Reading a nanobody interface, mutation by mutation

The starting design is a nanobody modelled with all three CDR loops against its target, a DUF2314 domain-containing protein from Bacteroidota. Every structure and every effect on binding described here is computed, not measured.

Target sequence: MKNLFLFISCIFLFSCNPDQKVIKRAGEPDVLQIEGTDARMNGAIKKANETLSLFDAVLDSKDTLITGIALKVRFDTSNGGEHIWLTDVVKKNGHYNGVIGNSPTSTTAVKLGDTVLVPDEDISDWMYVEDGKLRGGYTIRVLRDQMSDQEKKTFDQENGLIIED

Starting nanobody: QVQLVESGGGLVQAGGSLRLSCAASGSILSLPSIGWYRQAPGKQRELVAVILDGYEKQYADSVEGRSTISSDNAKNTVYLQLSSLKPEDTAVYYCNAQKLYLVRGIYFSEYWGQGTQVTVSS

Backbone model:
């Protein structure tokens, strides 16, 4: 009962707000707060990490009919993080290496074309294309789900993809 | 191919405010980044503000607390609200976007607007 009283009393105070991105509000960069408030994106990152064994199996198979093999990795910025897709991904001694696939917008830690060793805690997504179908790409699916039906059609057509689920 | 058209630049007094608009030719929800850069005469182009992965807003230190980036996804438009403007904010402001393509692999293309002049007088 004491904790309930304190919590209720705090809610009536000006600075107490259940949706304050709560414990980490002060001093946190906008980017981290934005990520922490989007439950669907955080769920996608979690799903990607829980299913990494599916990605590993493709890397091990060396199937040349698989395309679009990529790993999404978080890099520090002054305001939080920037997630960048890596190409040319290999797994060696339990660790991923890959090549930075686009010019970073905000982070200064890496540049286009750098080969980087991936810390496991910084993996945010994975993908590949199999028989025209997107596998993984859970963070891509979150963004696509916010599109109108017509926007989804255009996105799928531009990429020549079948996106299920 | 993404076309970006900036508007809203002009002459403003120090301490004033301005809203820049960037209209994109297609959905901005599919863009890994869309945002604003600026270039003052004789200086390197620098990031001002960006929306990453459709949600993550980041700002350069020089405009933190004086700028807000936002979007209207139905209009495919990104805004930069600038306030408490200083003469040092005088520059050409460019809209920039990166687009991810998954056709036959994975690659990115980068797109720039033509720029809009912001001039801050004392």

Numbering runs sequentially along each chain, without an antibody scheme. CDR1 rests on the target's helical residues Gln146, Glu151 and Phe155. CDR2 stretches from target Met41 to Thr105, with nanobody Asp53 forming a salt bridge to target Lys72. CDR3 covers target Trp85, Asn102, Met127 and Asn159. All mutations are in the nanobody, each mutant built on the best design so far.

Would p.Tyr101Arg bind more weakly than the starting design, or more strongly? More weakly, the prediction says. This CDR3 tyrosine only grazes target Asn159, whereas arginine forms a salt bridge with target Glu158. Nanobody Lys99 already pairs with that glutamate, so a second positive charge may add little, though the contacts do not explain the loss.

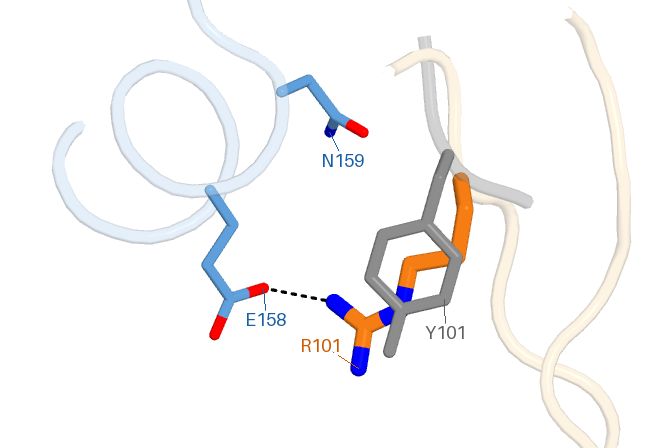
p.Tyr101Arg beside target Glu158 and Asn159, with the old side chain in gray, the new one in orange and target residues in blue. The close-ups each come from a single predicted structure, whose polar contacts are dashed; the text goes by what most predictions agree on, which may be fewer bonds.

Is p.Leu100Ile a gain, a loss or neutral for binding? Neutral, as modelled. In CDR3, leucine brushes target Trp85, Ile140 and Asn159, while isoleucine settles against Trp85. These similarly sized hydrophobic side chains seem interchangeable here, and leucine stays.

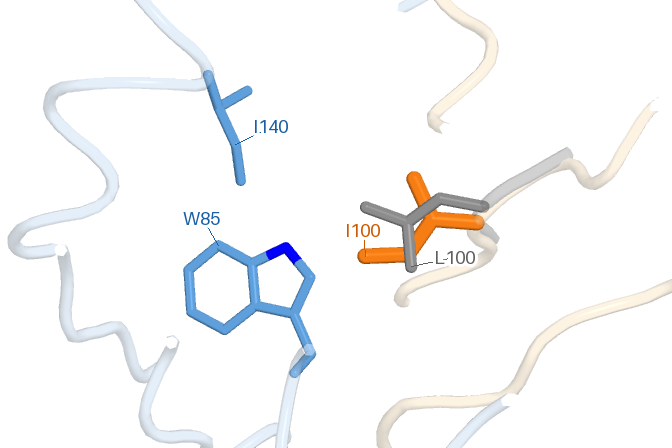
p.Leu100Ile with target Trp85 and Ile140.

Does p.Tyr55Val + p.Gly105Tyr impair binding? Yes, severely, according to the prediction. Tyr55 in CDR2 had rested on target Asp38 and Met41, and Gly105 in CDR3 lay near target Thr67 and Gly68. The mutant has no reliable placement on the target. Losing one ring or crowding in another could be responsible, and this pair cannot separate the two.

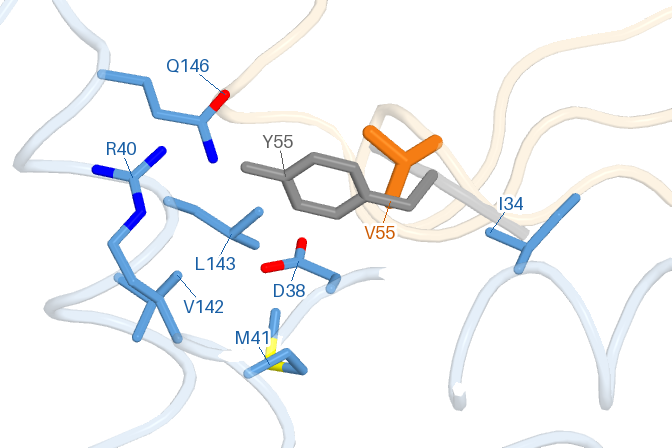
p.Tyr55Val laid onto the earlier pose, near target Asp38, Met41 and Leu143.

How should p.Val50Ala rank against the best design so far? Above it in predicted binding. Valine in CDR2 presses on target Thr105, which alanine hardly reaches, and nanobody Gln58 now packs against target Ser106. Trimming the side chain may let its neighbours sit more comfortably on this target loop. Ala50 is carried forward.

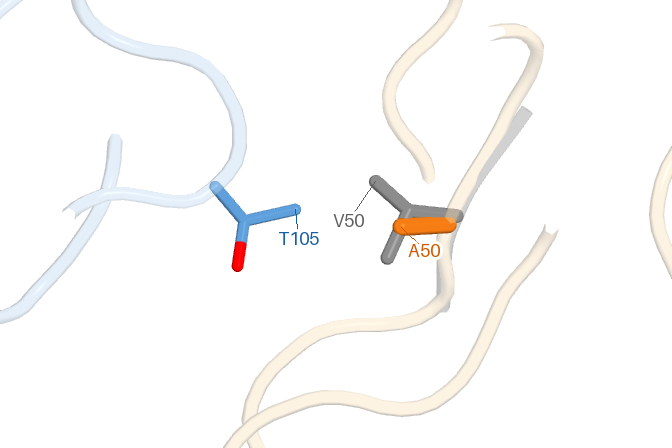
p.Val50Ala next to target Thr105.

Suppose we swap in p.Tyr55Gln: would that be an upgrade? No, it is a large predicted downgrade. The tyrosine now lies against target Thr37 and Met41, and with glutamine no dependable pose emerges. Glutamine can hydrogen-bond but lacks a broad aromatic face, which is probably what suits the methionine.

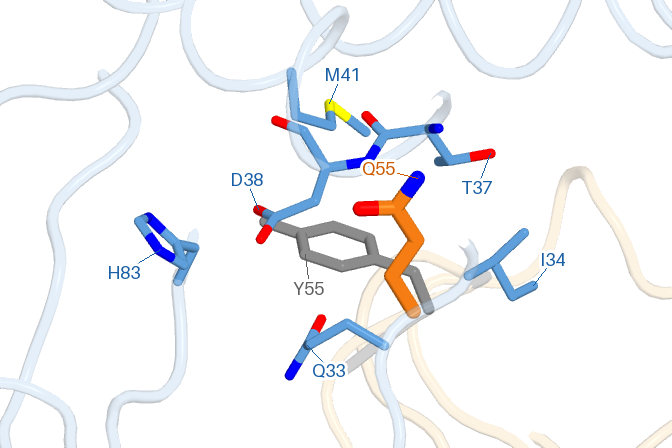
p.Tyr55Gln laid onto the earlier pose, near target Thr37 and Met41.

Would p.Glu56Asp weaken binding or strengthen it? Probably neither, as the two are predicted to be roughly equal. This CDR2 glutamate skims target Gln33 and the stretch from Asn79 to Gly81. The shorter aspartate keeps the charge and skims only Gly81, in a shifted pose. Such light contacts apparently matter little, and Glu56 remains.

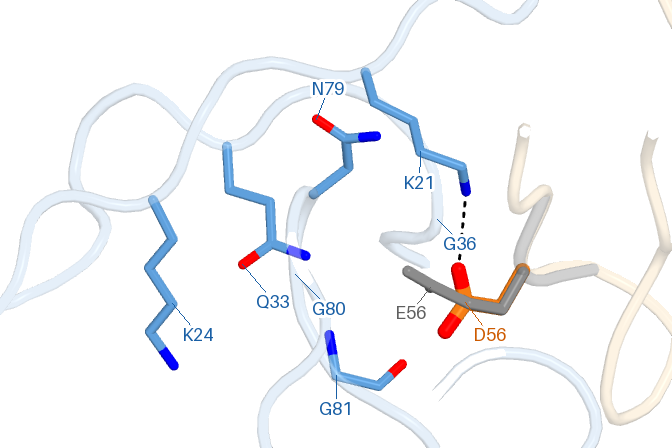
p.Glu56Asp with target Gln33, Asn79, Gly80 and Gly81.

Should p.Tyr59Ser count as a gain, a loss or neutral? The computed result is neutral. Tyrosine, at the end of CDR2, makes only glancing contact with target Ser78 and Asn79, while serine hydrogen-bonds to Asn79. That bond may simply replace one with water, and the mutation is not kept.

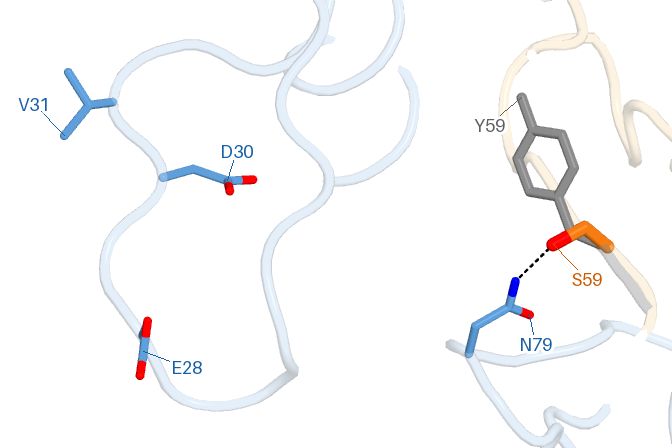
p.Tyr59Ser beside target Asn79.

Does p.Tyr55Gly harm binding? Yes, predicted binding suffers badly. Glycine removes the ring that lay on target Thr37 and Met41, and the nanobody finds no convincing position. Together with the glutamine and valine mutants, this suggests that position 55 needs a large, flat side chain.

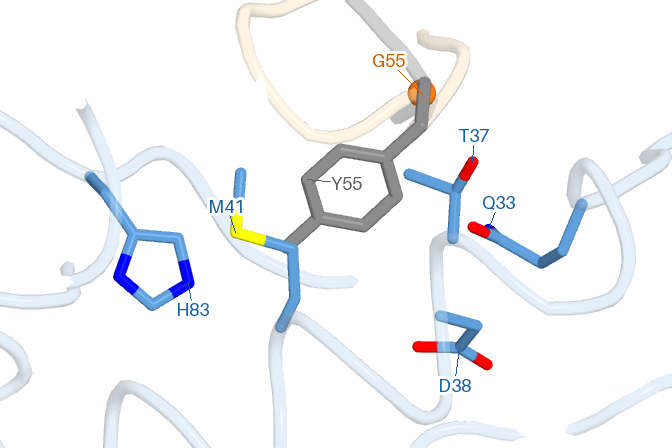
p.Tyr55Gly laid onto the earlier pose, near target Thr37 and Met41.

Where does p.Leu102Asp + p.Phe108His rank against the best design so far? Far below it, by prediction. In CDR3, Leu102 had nestled against target Met127, Asn159 and Leu161, and Phe108 against target Trp85, Gly101 and Asn102. The mutant cannot be placed with confidence. A charge on a largely hydrophobic patch is a plausible cause, but the histidine could contribute too.

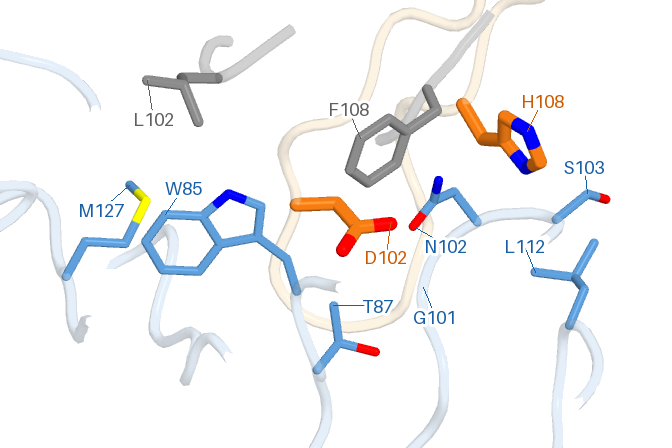
p.Leu102Asp + p.Phe108His laid onto the earlier pose, near target Trp85, Asn102 and Met127.

Would swapping in p.Gly54Phe be an upgrade? Yes, the modelled binding improves. Glycine in CDR2 only approaches target Leu143, but phenylalanine fits among target Met41, Ile45, Lys72, His83, Ser124 and Thr139, between helices and strands. The pose shifts, and nanobody Tyr55 leaves Met41 to hydrogen-bond with target Gln146. Burying the ring in this partly hydrophobic pocket probably helps, and Phe54 is carried forward.

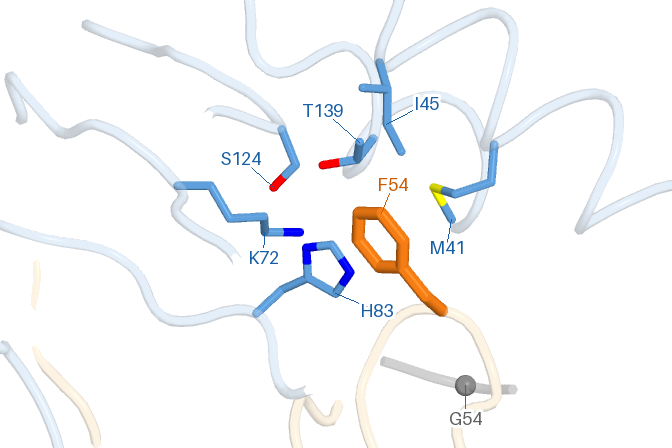
p.Gly54Phe among target Met41, Ile45, Lys72 and His83, with the old binder laid onto the new pose.

Would p.Asp53Gly bind more weakly or more strongly? Much more weakly, the prediction suggests. The salt bridge to target Lys72 disappears, and glycine makes no lasting contact. Next door, nanobody Phe54 loses touch with target Lys72, Ser124 and Thr139. The acid therefore seems both to pair with the lysine and to help position CDR2.

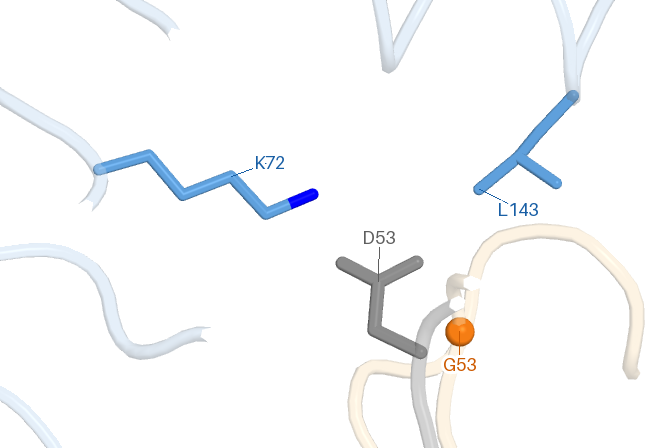
p.Asp53Gly with target Lys72 and Leu143.

Is p.Ser30Asn a gain, a loss or neutral? Neutral, in predicted terms. Serine in CDR1 leans on target Phe155, and the longer asparagine also reaches target Met147. A polar amide may have little to offer these hydrophobic partners, and serine stays.

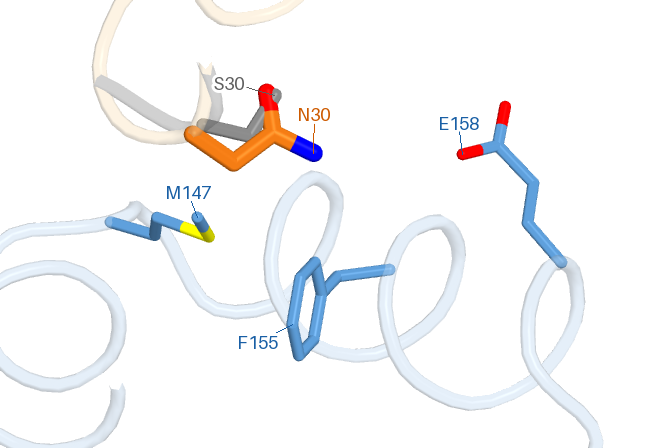
p.Ser30Asn with target Met147 and Phe155.

Does p.Pro32Asn + p.Tyr107Arg impair binding? No, it is predicted to improve it. Neither Pro32 in CDR1 nor Tyr107 in CDR3 holds a steady contact beforehand. Afterwards, Asn32 just grazes target Asn102 and Arg107 still has no steady partner.

The changes appear elsewhere. Nanobody Ser27 gains a hydrogen bond to target Glu151, and nanobody Leu100 and Ile106 pack on target Asn102 and Thr87, respectively. Meanwhile, nanobody Ser30, Leu102 and Phe108 let go of target Phe155, Leu161 and Trp85, respectively. The loops may be settling differently, but neither mutation can be credited alone. Both are carried forward.

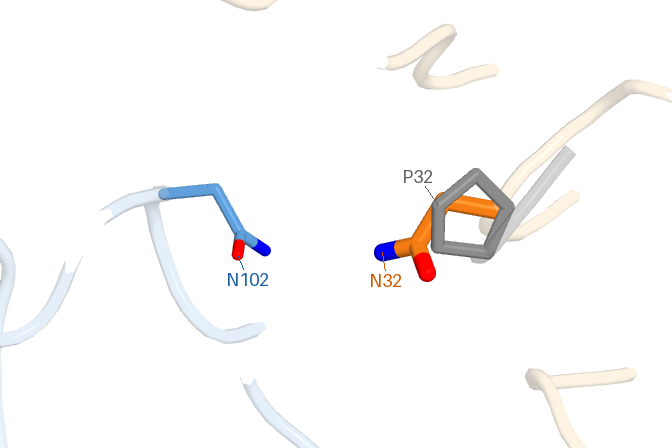
p.Pro32Asn near target Asn102.

How does p.Asp53Glu + p.Phe54Gly compare with the best design so far? About level in predicted binding. Glutamate preserves the salt bridge to target Lys72, while glycine vacates the pocket and only brushes target Leu143. The pose shifts, with nanobody Tyr55 returning to target Met41 from Leu143 and Gln146. That rearrangement may compensate for the missing ring, so Phe54 looks dispensable in this setting. The pair is not kept.

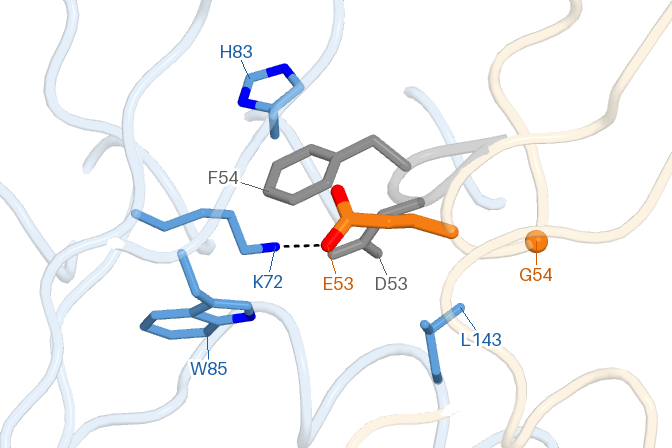
p.Asp53Glu + p.Phe54Gly near target Lys72, His83 and Leu143, with the old binder laid onto the new pose.

Would p.Ser27Thr be an upgrade? No, the prediction makes it more of a wash. In CDR1, threonine still touches target Glu151 but loses serine's hydrogen bond, while nanobody Leu102 regains target Leu161. The bond does not appear essential, though serine stays.

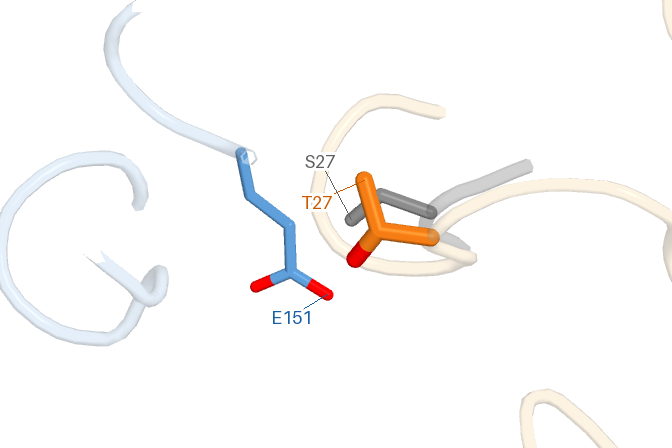
p.Ser27Thr beside target Glu151.

Would p.Leu52Gln + p.Phe108Pro bind more weakly or more strongly? Probably neither, going by the prediction. At position 52 in CDR2, glutamine keeps target Glu82, trades target Thr105 for His83 and hydrogen-bonds to the His83 backbone. At 108, proline retains target Asn102 but gives up Ser103 and Leu112. In the shifted pose, nanobody Tyr55 takes over target Met41 and Ile45 from Phe54. Gains and losses may cancel, and neither mutation is adopted.

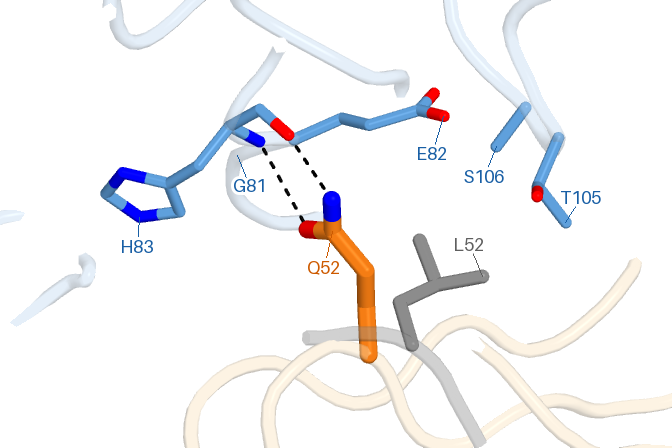
p.Leu52Gln with target Glu82, His83 and Thr105.

Is p.Phe54Met + p.Tyr59Ile a gain, a loss or neutral? It is computed to be neutral. Methionine stays out of the pocket, merely skimming target Leu143, and nanobody Tyr55 again moves onto target Met41, possibly making up for it. Ile59 keeps tyrosine's hydrogen bond to target Asn79, which uses the nanobody's backbone and so needs no particular side chain. The pair is left behind.

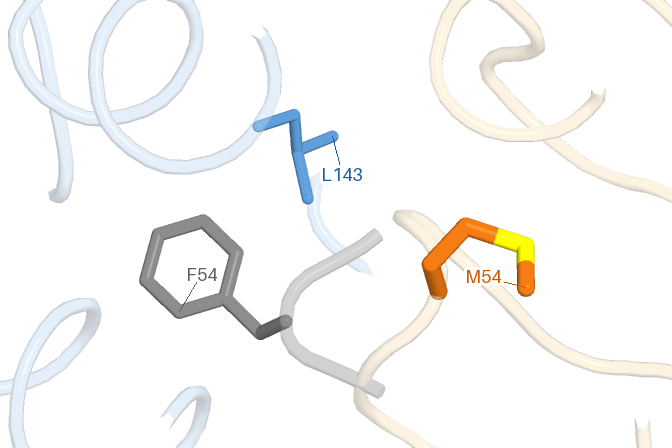
p.Phe54Met near target Leu143, with the old binder laid onto the new pose.

The best design overall is p.Pro32Asn + p.Val50Ala + p.Gly54Phe + p.Tyr107Arg. It has a confidently modelled interface and is predicted to bind far better than the start.

Final nanobody: QVQLVESGGGLVQAGGSLRLSCAASGSILSLNSIGWYRQAPGKQRELVAAILDFYEKQYADSVEGRSTISSDNAKNTVYLQLSSLKPEDTAVYYCNAQKLYLVRGIRFSEYWGQGTQVTVSS

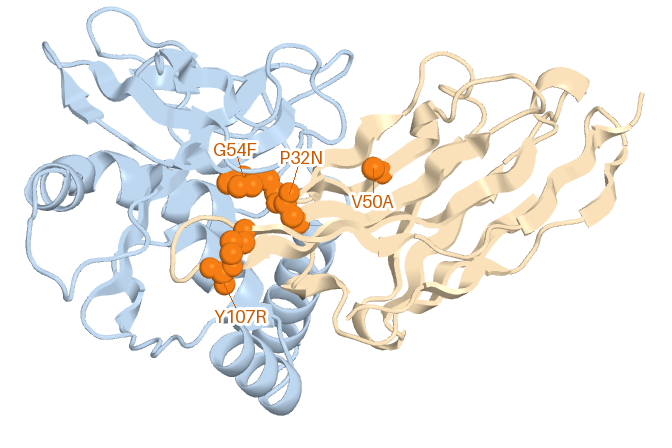
The final complex, with the target in pale blue, the nanobody in pale orange and side chains that differ from the start as orange spheres.

So what does this target want? The predictions chiefly favor two features in CDR2: an acid at position 53 facing target Lys72, and an aromatic ring on the surface around target Met41. Phe54 supplies that ring in the final design, and Tyr55 moves in when it does not. They also favor a small side chain at 50, beside target Thr105, and the Asn32 and Arg107 pair, whose benefit seems indirect.

In CDR3, the modelled interface relies on hydrophobic Leu102 against target Met127 and Ile106 against target Trp85, with polar links from Gln98 to target Asn102 and from Lys99 to target Glu158. None of these positions was tested alone. Positions 27, 30, 56, 59 and 100 tolerate the substitutions tried.

The predictions argue against removing the acid at 53, replacing Tyr55 with a small or flexible polar residue, placing arginine at 101, or combining Asp102 with His108. They also caution against counting on an extra hydrogen bond or salt bridge, since a new contact does not necessarily make a better design.